# A minibinder against a bacterial phosphoribosyltransferase domain

An arginine on a target loop, with a phenylalanine nearby and lysines on the preceding helix, marks this site on a bacterial phosphoribosyltransferase domain-containing protein. All structures and binding effects here were computed, not measured.

Target: MIFKDRADAGRQLARSLQKYRRENAIILALPRGGIAVAYEIAKILELPLNVIISRKLGSPGNSEFGIGAISENHVRVLDKKTIDFLNISKKEINEIIKQENLELQRRIYTYRHNQKLPSLFNKTAILIDDGVATGVTAQAAIKVVYKLRPKKIVFATPVCAQQAAGVIKNQVDDFICLFCPYDLSAIGAYYKSFFQVTDEQVIEFLKSKIGELH

Starting minibinder: MSLEDLFNNEEFRKLAKKFQKLEEKVFNEGDDPDYTIESDMIALAYFINADLENGKENESFDLSEVDEEDKEEFEKLYEQAMEVYEKIKKQ

Predicted starting complex, target first:
């Protein structure tokens, strides 16, 4: 299966999320790419849109080989098996987190003007990403959502690696994936057009009338 | 374990109250007046369950910028909550 672009994937995903339009719900996109998918969903379902920011923690010397993730509100996910296997020290982990936290704070300033995510009490939080490979950034975002006391947590994505789907499904109330390949090499392989989403584009999506900022 | 088993455990309820207050102190978070003790217990149980599968230590909370006294208090309370949670799970 291949999507034309993120907007097309969002429109298809929105069909599976129609049941939530009657709930007190909010769409939370994982930027940057997730916002382009989530914008279409928020528009179709007429739901509020915001971002929830996670950063992958790369291993020393190879940032593509992840050892975890951080997100807002002082949460983290650590892949202890990989950390132990690679003999990554606590000092090295703290330094990696410190570096990624700089970019995390920059994005909170840039996308939300340093406003914190509001309480999700009695709300259905619908988390959206453009694809899920390892699931560590998704898991970090889910931890932030639990801190905000939601009524229900939904995770939806157009494409998700089978192993990551198994993990996320157990952490949320509803998990929606349009395609769950066993062998997922790159998220972009499932999109005909997969251009980098810029900070300016994230800001523009958030300024839309449908996405009245939360 | 059931949500009823969790909510009826008075020891875990006391620990969740203390933990929410400590979170607020340490991170300046969790100040919504609408939060209930049950919602605090669910959130704490989620984090404990996640960390029990990953070595029975605090893997979920970044304490790197917290002073040592508060860090020690946080970790002690979280460990106590993990122990009580495990007992409820075994019932």
């Amino acid at each position: 299966m291949i999507f034309k672009d993120r907007a097309d994937a969002g429109r298809q995903l929105a069909r599976s999320l129609q049941k939530y339009r009657r709930e007190n719900a909010i769409i939370l996109a994982l930027p940057r790419g997730g916002i382009a998918v989530a914008y279409e969903i928020a528009k179709i379902l007429e739901l509020p849109l915001n971002v929830i920011i996670s950063r992958k923690l790369g291993s020393p010397g190879n940032s593509e080989f992840g050892i975890g993730a951080i997100s807002e509100n002082h949460v983290r996910v650590l892949d202890k098996k990989t950390i132990d296997f690679l003999n990554i020290s606590k000092k090295e982990i703290n330094e990696i987190i410190k570096q990624e936290n700089l970019e995390l704070q920059r994005r909170i300033y840039t996308y939300r003007h340093n406003q914190k995510l509001p309480s999700l009490f009695n709300k259905t939080a619908i988390l959206i990403d453009d694809g899920v490979a390892t699931g560590v950034t998704a898991q970090a975002a889910i931890k932030v959502v639990y801190k905000l006391r939601p009524k229900k947590i939904v995770f939806a994505t157009p494409v998700c690696a089978q192993q990551a789907a198994g993990v996320i499904k157990n952490q949320v109330d509803d998990f929606i994936c349009l395609f769950c390949p066993y062998d997922l090499s790159a998220i972009g392989a499932y999109y005909k057009s997969f251009f980098q989403v810029t900070d300016e584009q994230v800001i523009e999506f958030l300024k839309s009338k449908i996405g009245e900022l939360h | 374990m059931s949500l009823e088993d969790l909510f009826n455990n008075e020891e875990f309820r006391k620990l969740a109250k203390k933990f929410q207050k400590l979170e607020e102190k340490v991170f300046n978070e969790g100040d919504d007046p609408d939060y209930t003790i049950e919602s605090d217990m669910i959130a704490l149980a989620y984090f404990i369950n996640a960390d029990l599968e990953n070595g029975k230590e605090n893997e979920s909370f970044d304490l790197s910028e917290v002073d040592e006294e508060d860090k020690e208090e946080f970790e002690k309370l979280y460990e106590q909550a993990m122990e009580v949670y495990e007992k409820i799970k075994k019932q």

Each round mutated the binder's best sequence so far, called the parent sequence, and was compared with it.

## The loop along the target strand

Round 1 introduced E59N/K71E. Binder E59, in a loop, had made a backbone hydrogen bond to target R76, while K71, on helix 4, had no steady contact. The pair was predicted to stabilize the complex and entered the parent sequence. N59 rested against target L78, and E71 formed a salt bridge with target K90. Both the neutral loop residue and the new charge pair may have helped, but their contributions were not separated.

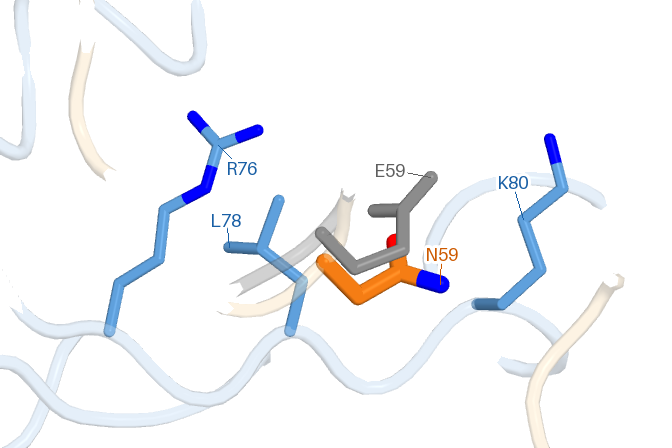
E59N near target R76, L78 and K80, with the old side chain in gray, the new one in orange and target residues in blue. Throughout, dashed lines are the polar contacts of just the one model drawn; some don't hold up in repeat predictions, and the text doesn't count them.

## Helix 3 and its neighbours

Round 2 tried D40L, replacing a helix 3 aspartate that formed a salt bridge with target R149. Computed binding went down sharply, and the mutation was dropped. Leucine still lay against the arginine but could not balance its charge, which probably explains the loss.

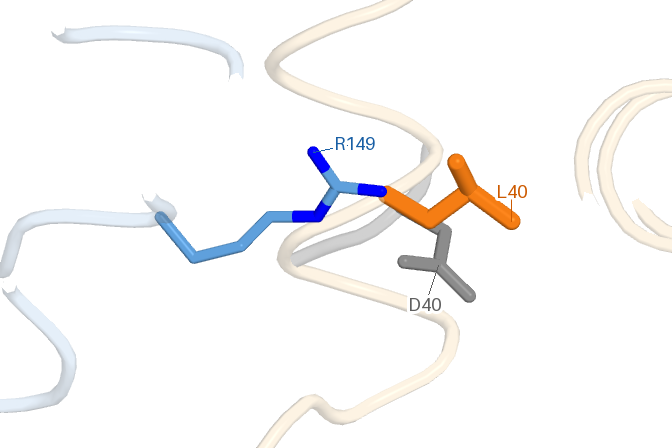
D40L beside target R149.

In round 3, Y46R replaced a helix 3 tyrosine that lay against target I142, K143 and Y146 and hydrogen-bonded to Q171. The variant was a better predicted binder and became the parent sequence. R46 kept contact with target Y146, reached I153, hydrogen-bonded to the P150 backbone and formed a salt bridge with D173. Arginine likely suited this spot because its long stem could cover nonpolar surface while its tip reached an acid.

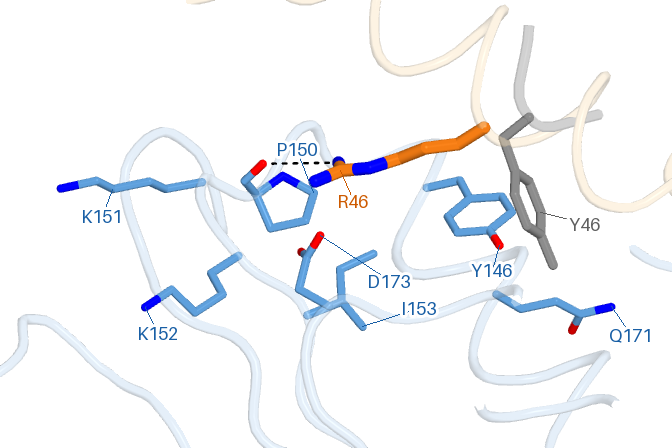
Y46R among target Y146, P150, K151, K152, I153, Q171 and D173.

Round 4 combined F27L/F47L. Binder F27, on helix 2, had touched target H74, and F47, on helix 3, had covered target K143, Y146 and K147. Computed binding stayed about level, so the parent sequence was retained. L27 still met H74, and L47 kept K143 and Y146 but lost K147. Leucine apparently supplied enough nonpolar surface at both positions.

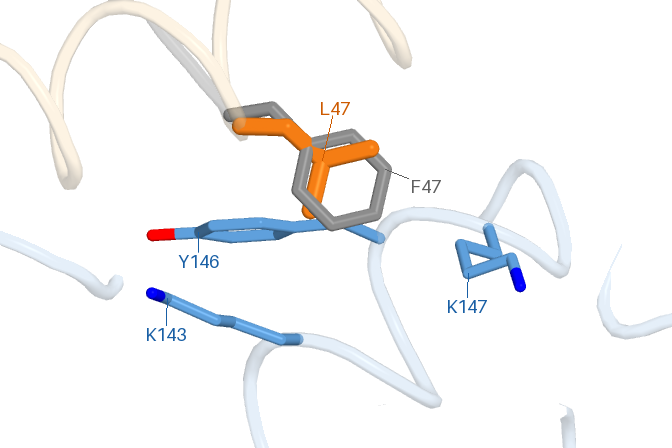
F47L beside target K143, Y146 and K147.

## The loops and outer helices

Round 5 made S39E/N59Q. Binder S39, on helix 3, had sat against target F121 and R149. N59, in this parent sequence, touched target V77 and L78, hydrogen-bonded to the L78 backbone and used its own backbone to bond with K143. The pair was predicted to destabilize the complex and was set aside. E39 kept only F121, with no salt bridge to R149, and Q59 merely grazed the target. Either longer side chain may have been a poor fit.

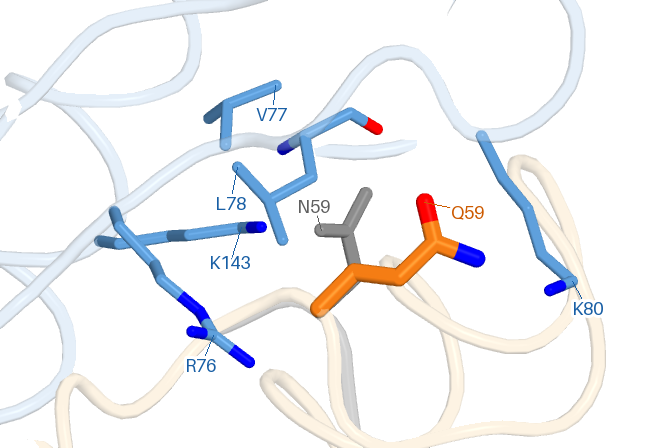
N59Q near target R76, V77, L78, K80 and K143.

F27I/E71R, in round 6, changed the binder residues that touched target H74 and paired with target K90. This variant was a far poorer predicted binder and was discarded. It could not be placed reliably on the target, so its contacts were unknown. R71 may have repelled K90, although the starting design also had a positive residue there, and the branched isoleucine may have fitted helix 2 badly.

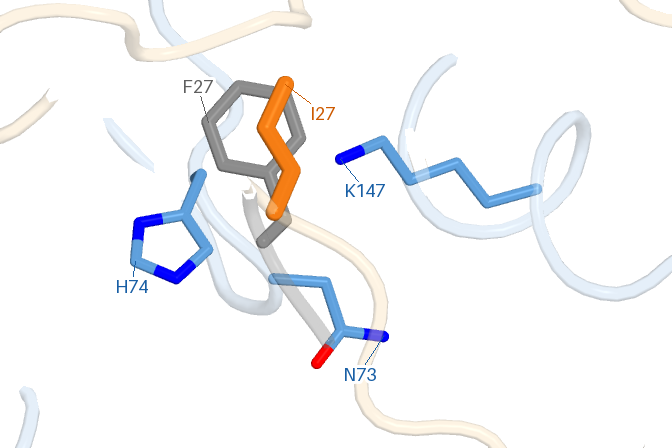
F27I near target N73, H74 and K147, with the variant laid onto the parent sequence's pose.

Round 7 tested E29D/E57K in two binder loops. E29 had touched target N73 and formed a salt bridge with K147, while E57 paired with target K80. Computed binding was essentially unchanged, and neither mutation was kept. D29 preserved both contacts and added hydrogen bonds to target H74 and K116, whereas K57 lost its salt bridge. Either the K80 pairing mattered little or the gains at D29 offset it.

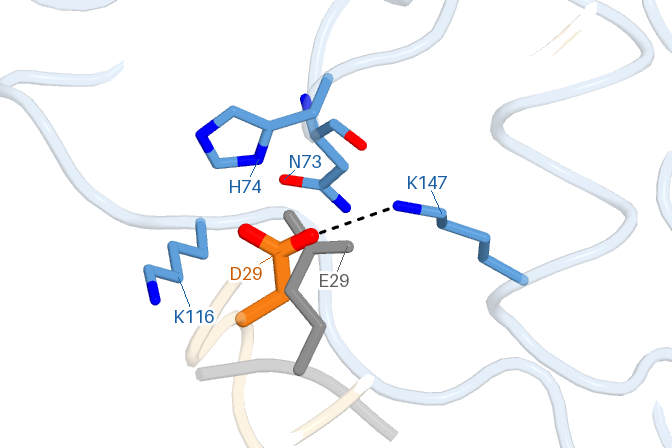
E29D among target N73, H74, K116 and K147.

Round 8 brought in F27S/N58Y, replacing the ring against target H74 and a loop asparagine whose backbone bonded to target R76. The combination was predicted to destabilize the complex strongly and was not adopted. Both new residues scarcely reached those partners, and binder N59 lost its contacts with target V77 and K143. Serine was probably too small to cover H74, and tyrosine may have shifted the loop.

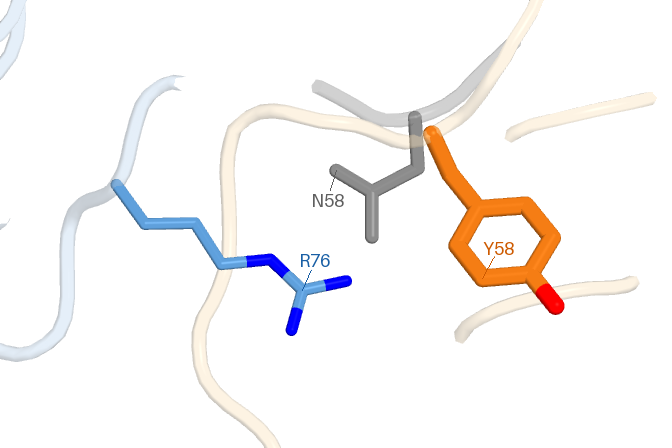
N58Y beside target R76.

In round 9, Y35D/N58Y repeated the change at the residue bonded to target R76. Binder Y35, in the loop before helix 3, had lain against target F121 and R149 and hydrogen-bonded to the L148 backbone. Computed binding went down, and the parent sequence stood. D35 made only faint contact with R149, suggesting that a nearby charge could not replace the ring. Y58 now met target L78, K80, I83 and D84, but the pair lost ground despite these contacts.

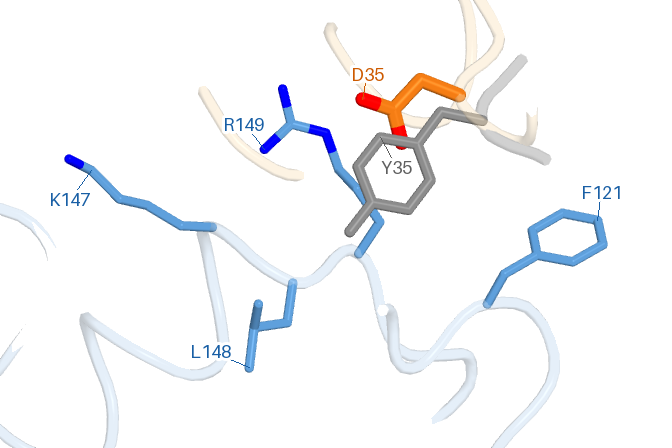
Y35D near target F121, K147, L148 and R149.

Round 10 paired F27L/E53N. Binder F27 had contacted target H74, while E53, on helix 3, only skirted target V167 and N170. The variant was a comparable predicted binder and was not carried forward. L27 again held H74, and N53 remained peripheral. As in round 4, position 27 did not seem to need an aromatic ring.

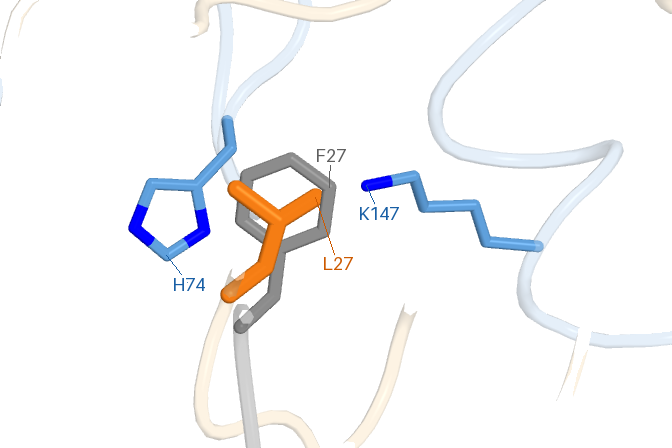
F27L near target H74 and K147.

## The face of the target helix

Round 11 tested F61M alone, at a binder loop residue that rested on target K147. It was predicted to destabilize the complex and was dropped. M61 only brushed target H74, R76 and K147, and binder N58 lost its bond to R76. The rigid ring had probably helped seat the loop while covering the lysine's nonpolar stem.

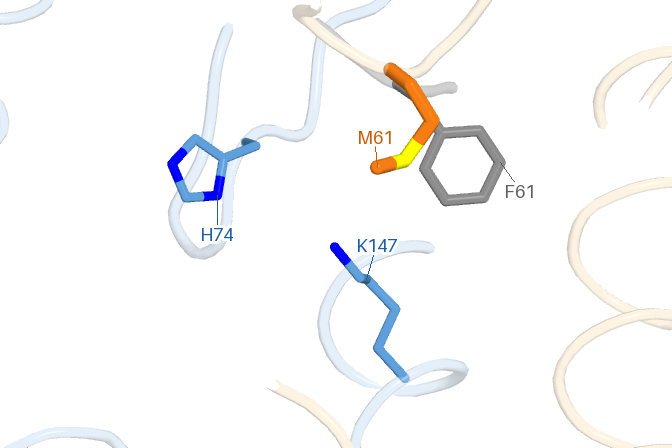
F61M near target H74 and K147.

Round 12 applied F47V/F61V to two binder rings that shared target K147, with F47 also covering target K143 and Y146. The result was a poorer predicted binder, leaving the parent sequence in place. V47 reached only Y146, and V61 hardly met the target. Valine was likely too short, though the change at position 61 alone might account for the decline.

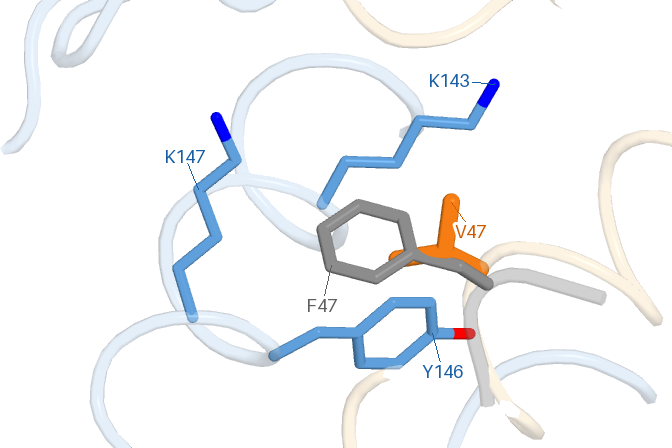
F47V beside target K143, Y146 and K147.

F47W, in round 13, enlarged the ring against target K143, Y146 and K147. Computed binding went down, so phenylalanine stayed. W47 kept those contacts and added target V75, but binder N58 and N59 lost hydrogen bonds to the target strand. The extra bulk may have displaced that loop.

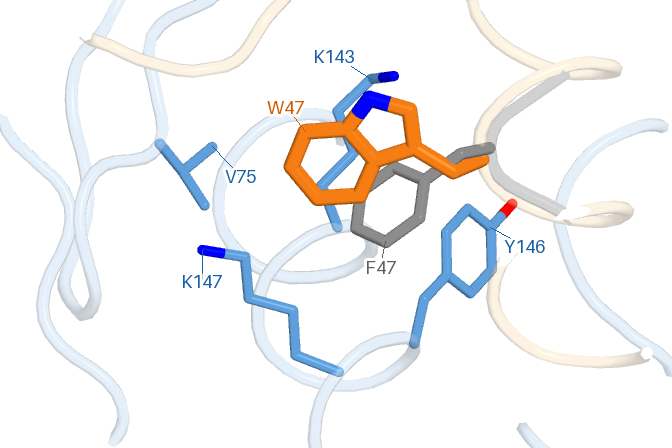
F47W among target V75, K143, Y146 and K147.

## The charged flanks

Round 14 made E29V/R46D. Binder E29 had formed a salt bridge with target K147, and R46 had done so with target D173. The pair was predicted to destabilize the complex severely and was discarded. No dependable bound arrangement emerged. Valine could not pair with K147, and D46 would probably repel D173, but neither effect was isolated.

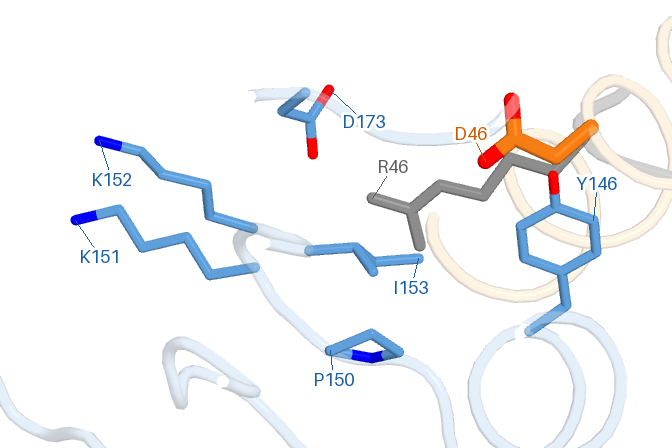
R46D near target Y146, P150, K151, K152, I153 and D173, with the variant laid onto the parent sequence's pose.

Round 15 tried A43Q, at a helix 3 alanine that touched target R149. Computed binding hardly moved, and the mutation was not kept. Q43 reached target K147 and hydrogen-bonded to R149, while binder Y35 lost its bond to target L148. The gain and loss may have cancelled.

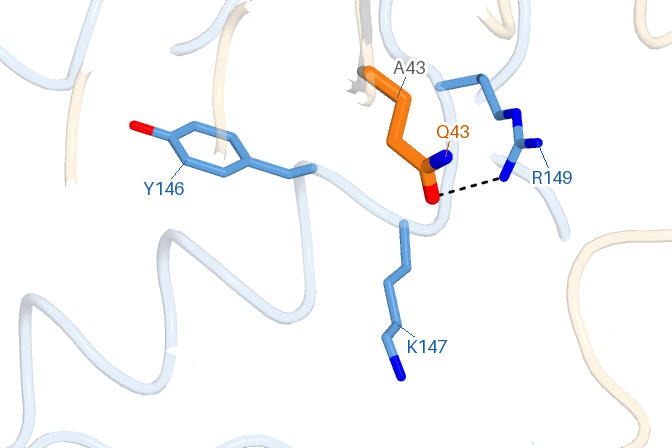
A43Q near target Y146, K147 and R149.

## The whole interface

The best design came from round 3 and carried Y46R/E59N/K71E. It was a far better predicted binder than the starting design, with a confidently modelled interface.

Final minibinder: MSLEDLFNNEEFRKLAKKFQKLEEKVFNEGDDPDYTIESDMIALARFINADLENGKENNSFDLSEVDEEDEEEFEKLYEQAMEVYEKIKKQ

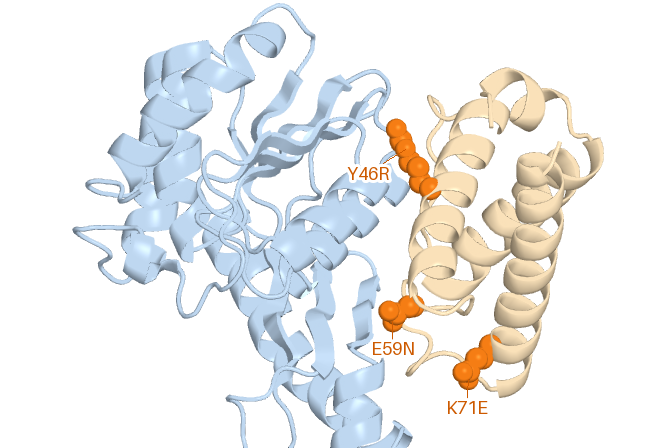
The final complex, with the target in pale blue, the binder in pale orange and side chains that differ from the start as orange spheres.

The predictions favored matched charges around a nonpolar centre. Single mutations gave the clearest support for an acid at binder position 40 facing target R149, arginine at 46 reaching target D173, and phenylalanine at 61 against target K147. Position 47 suited phenylalanine or, apparently, leucine.

Paired mutations suggested, less firmly, keeping phenylalanine or leucine at binder position 27, tyrosine at 35, serine at 39, and acids at 29 and 71. They also favored asparagines at 58 and 59, in the loop that follows the target strand. Positions 43, 53 and 57 seemed more tolerant.

The predictions argued against removing the charge at binder position 40, losing the ring at 61, or crowding 47 with tryptophan. Added contacts alone were a poor guide, particularly when the loop lost its hydrogen bonds to the target strand.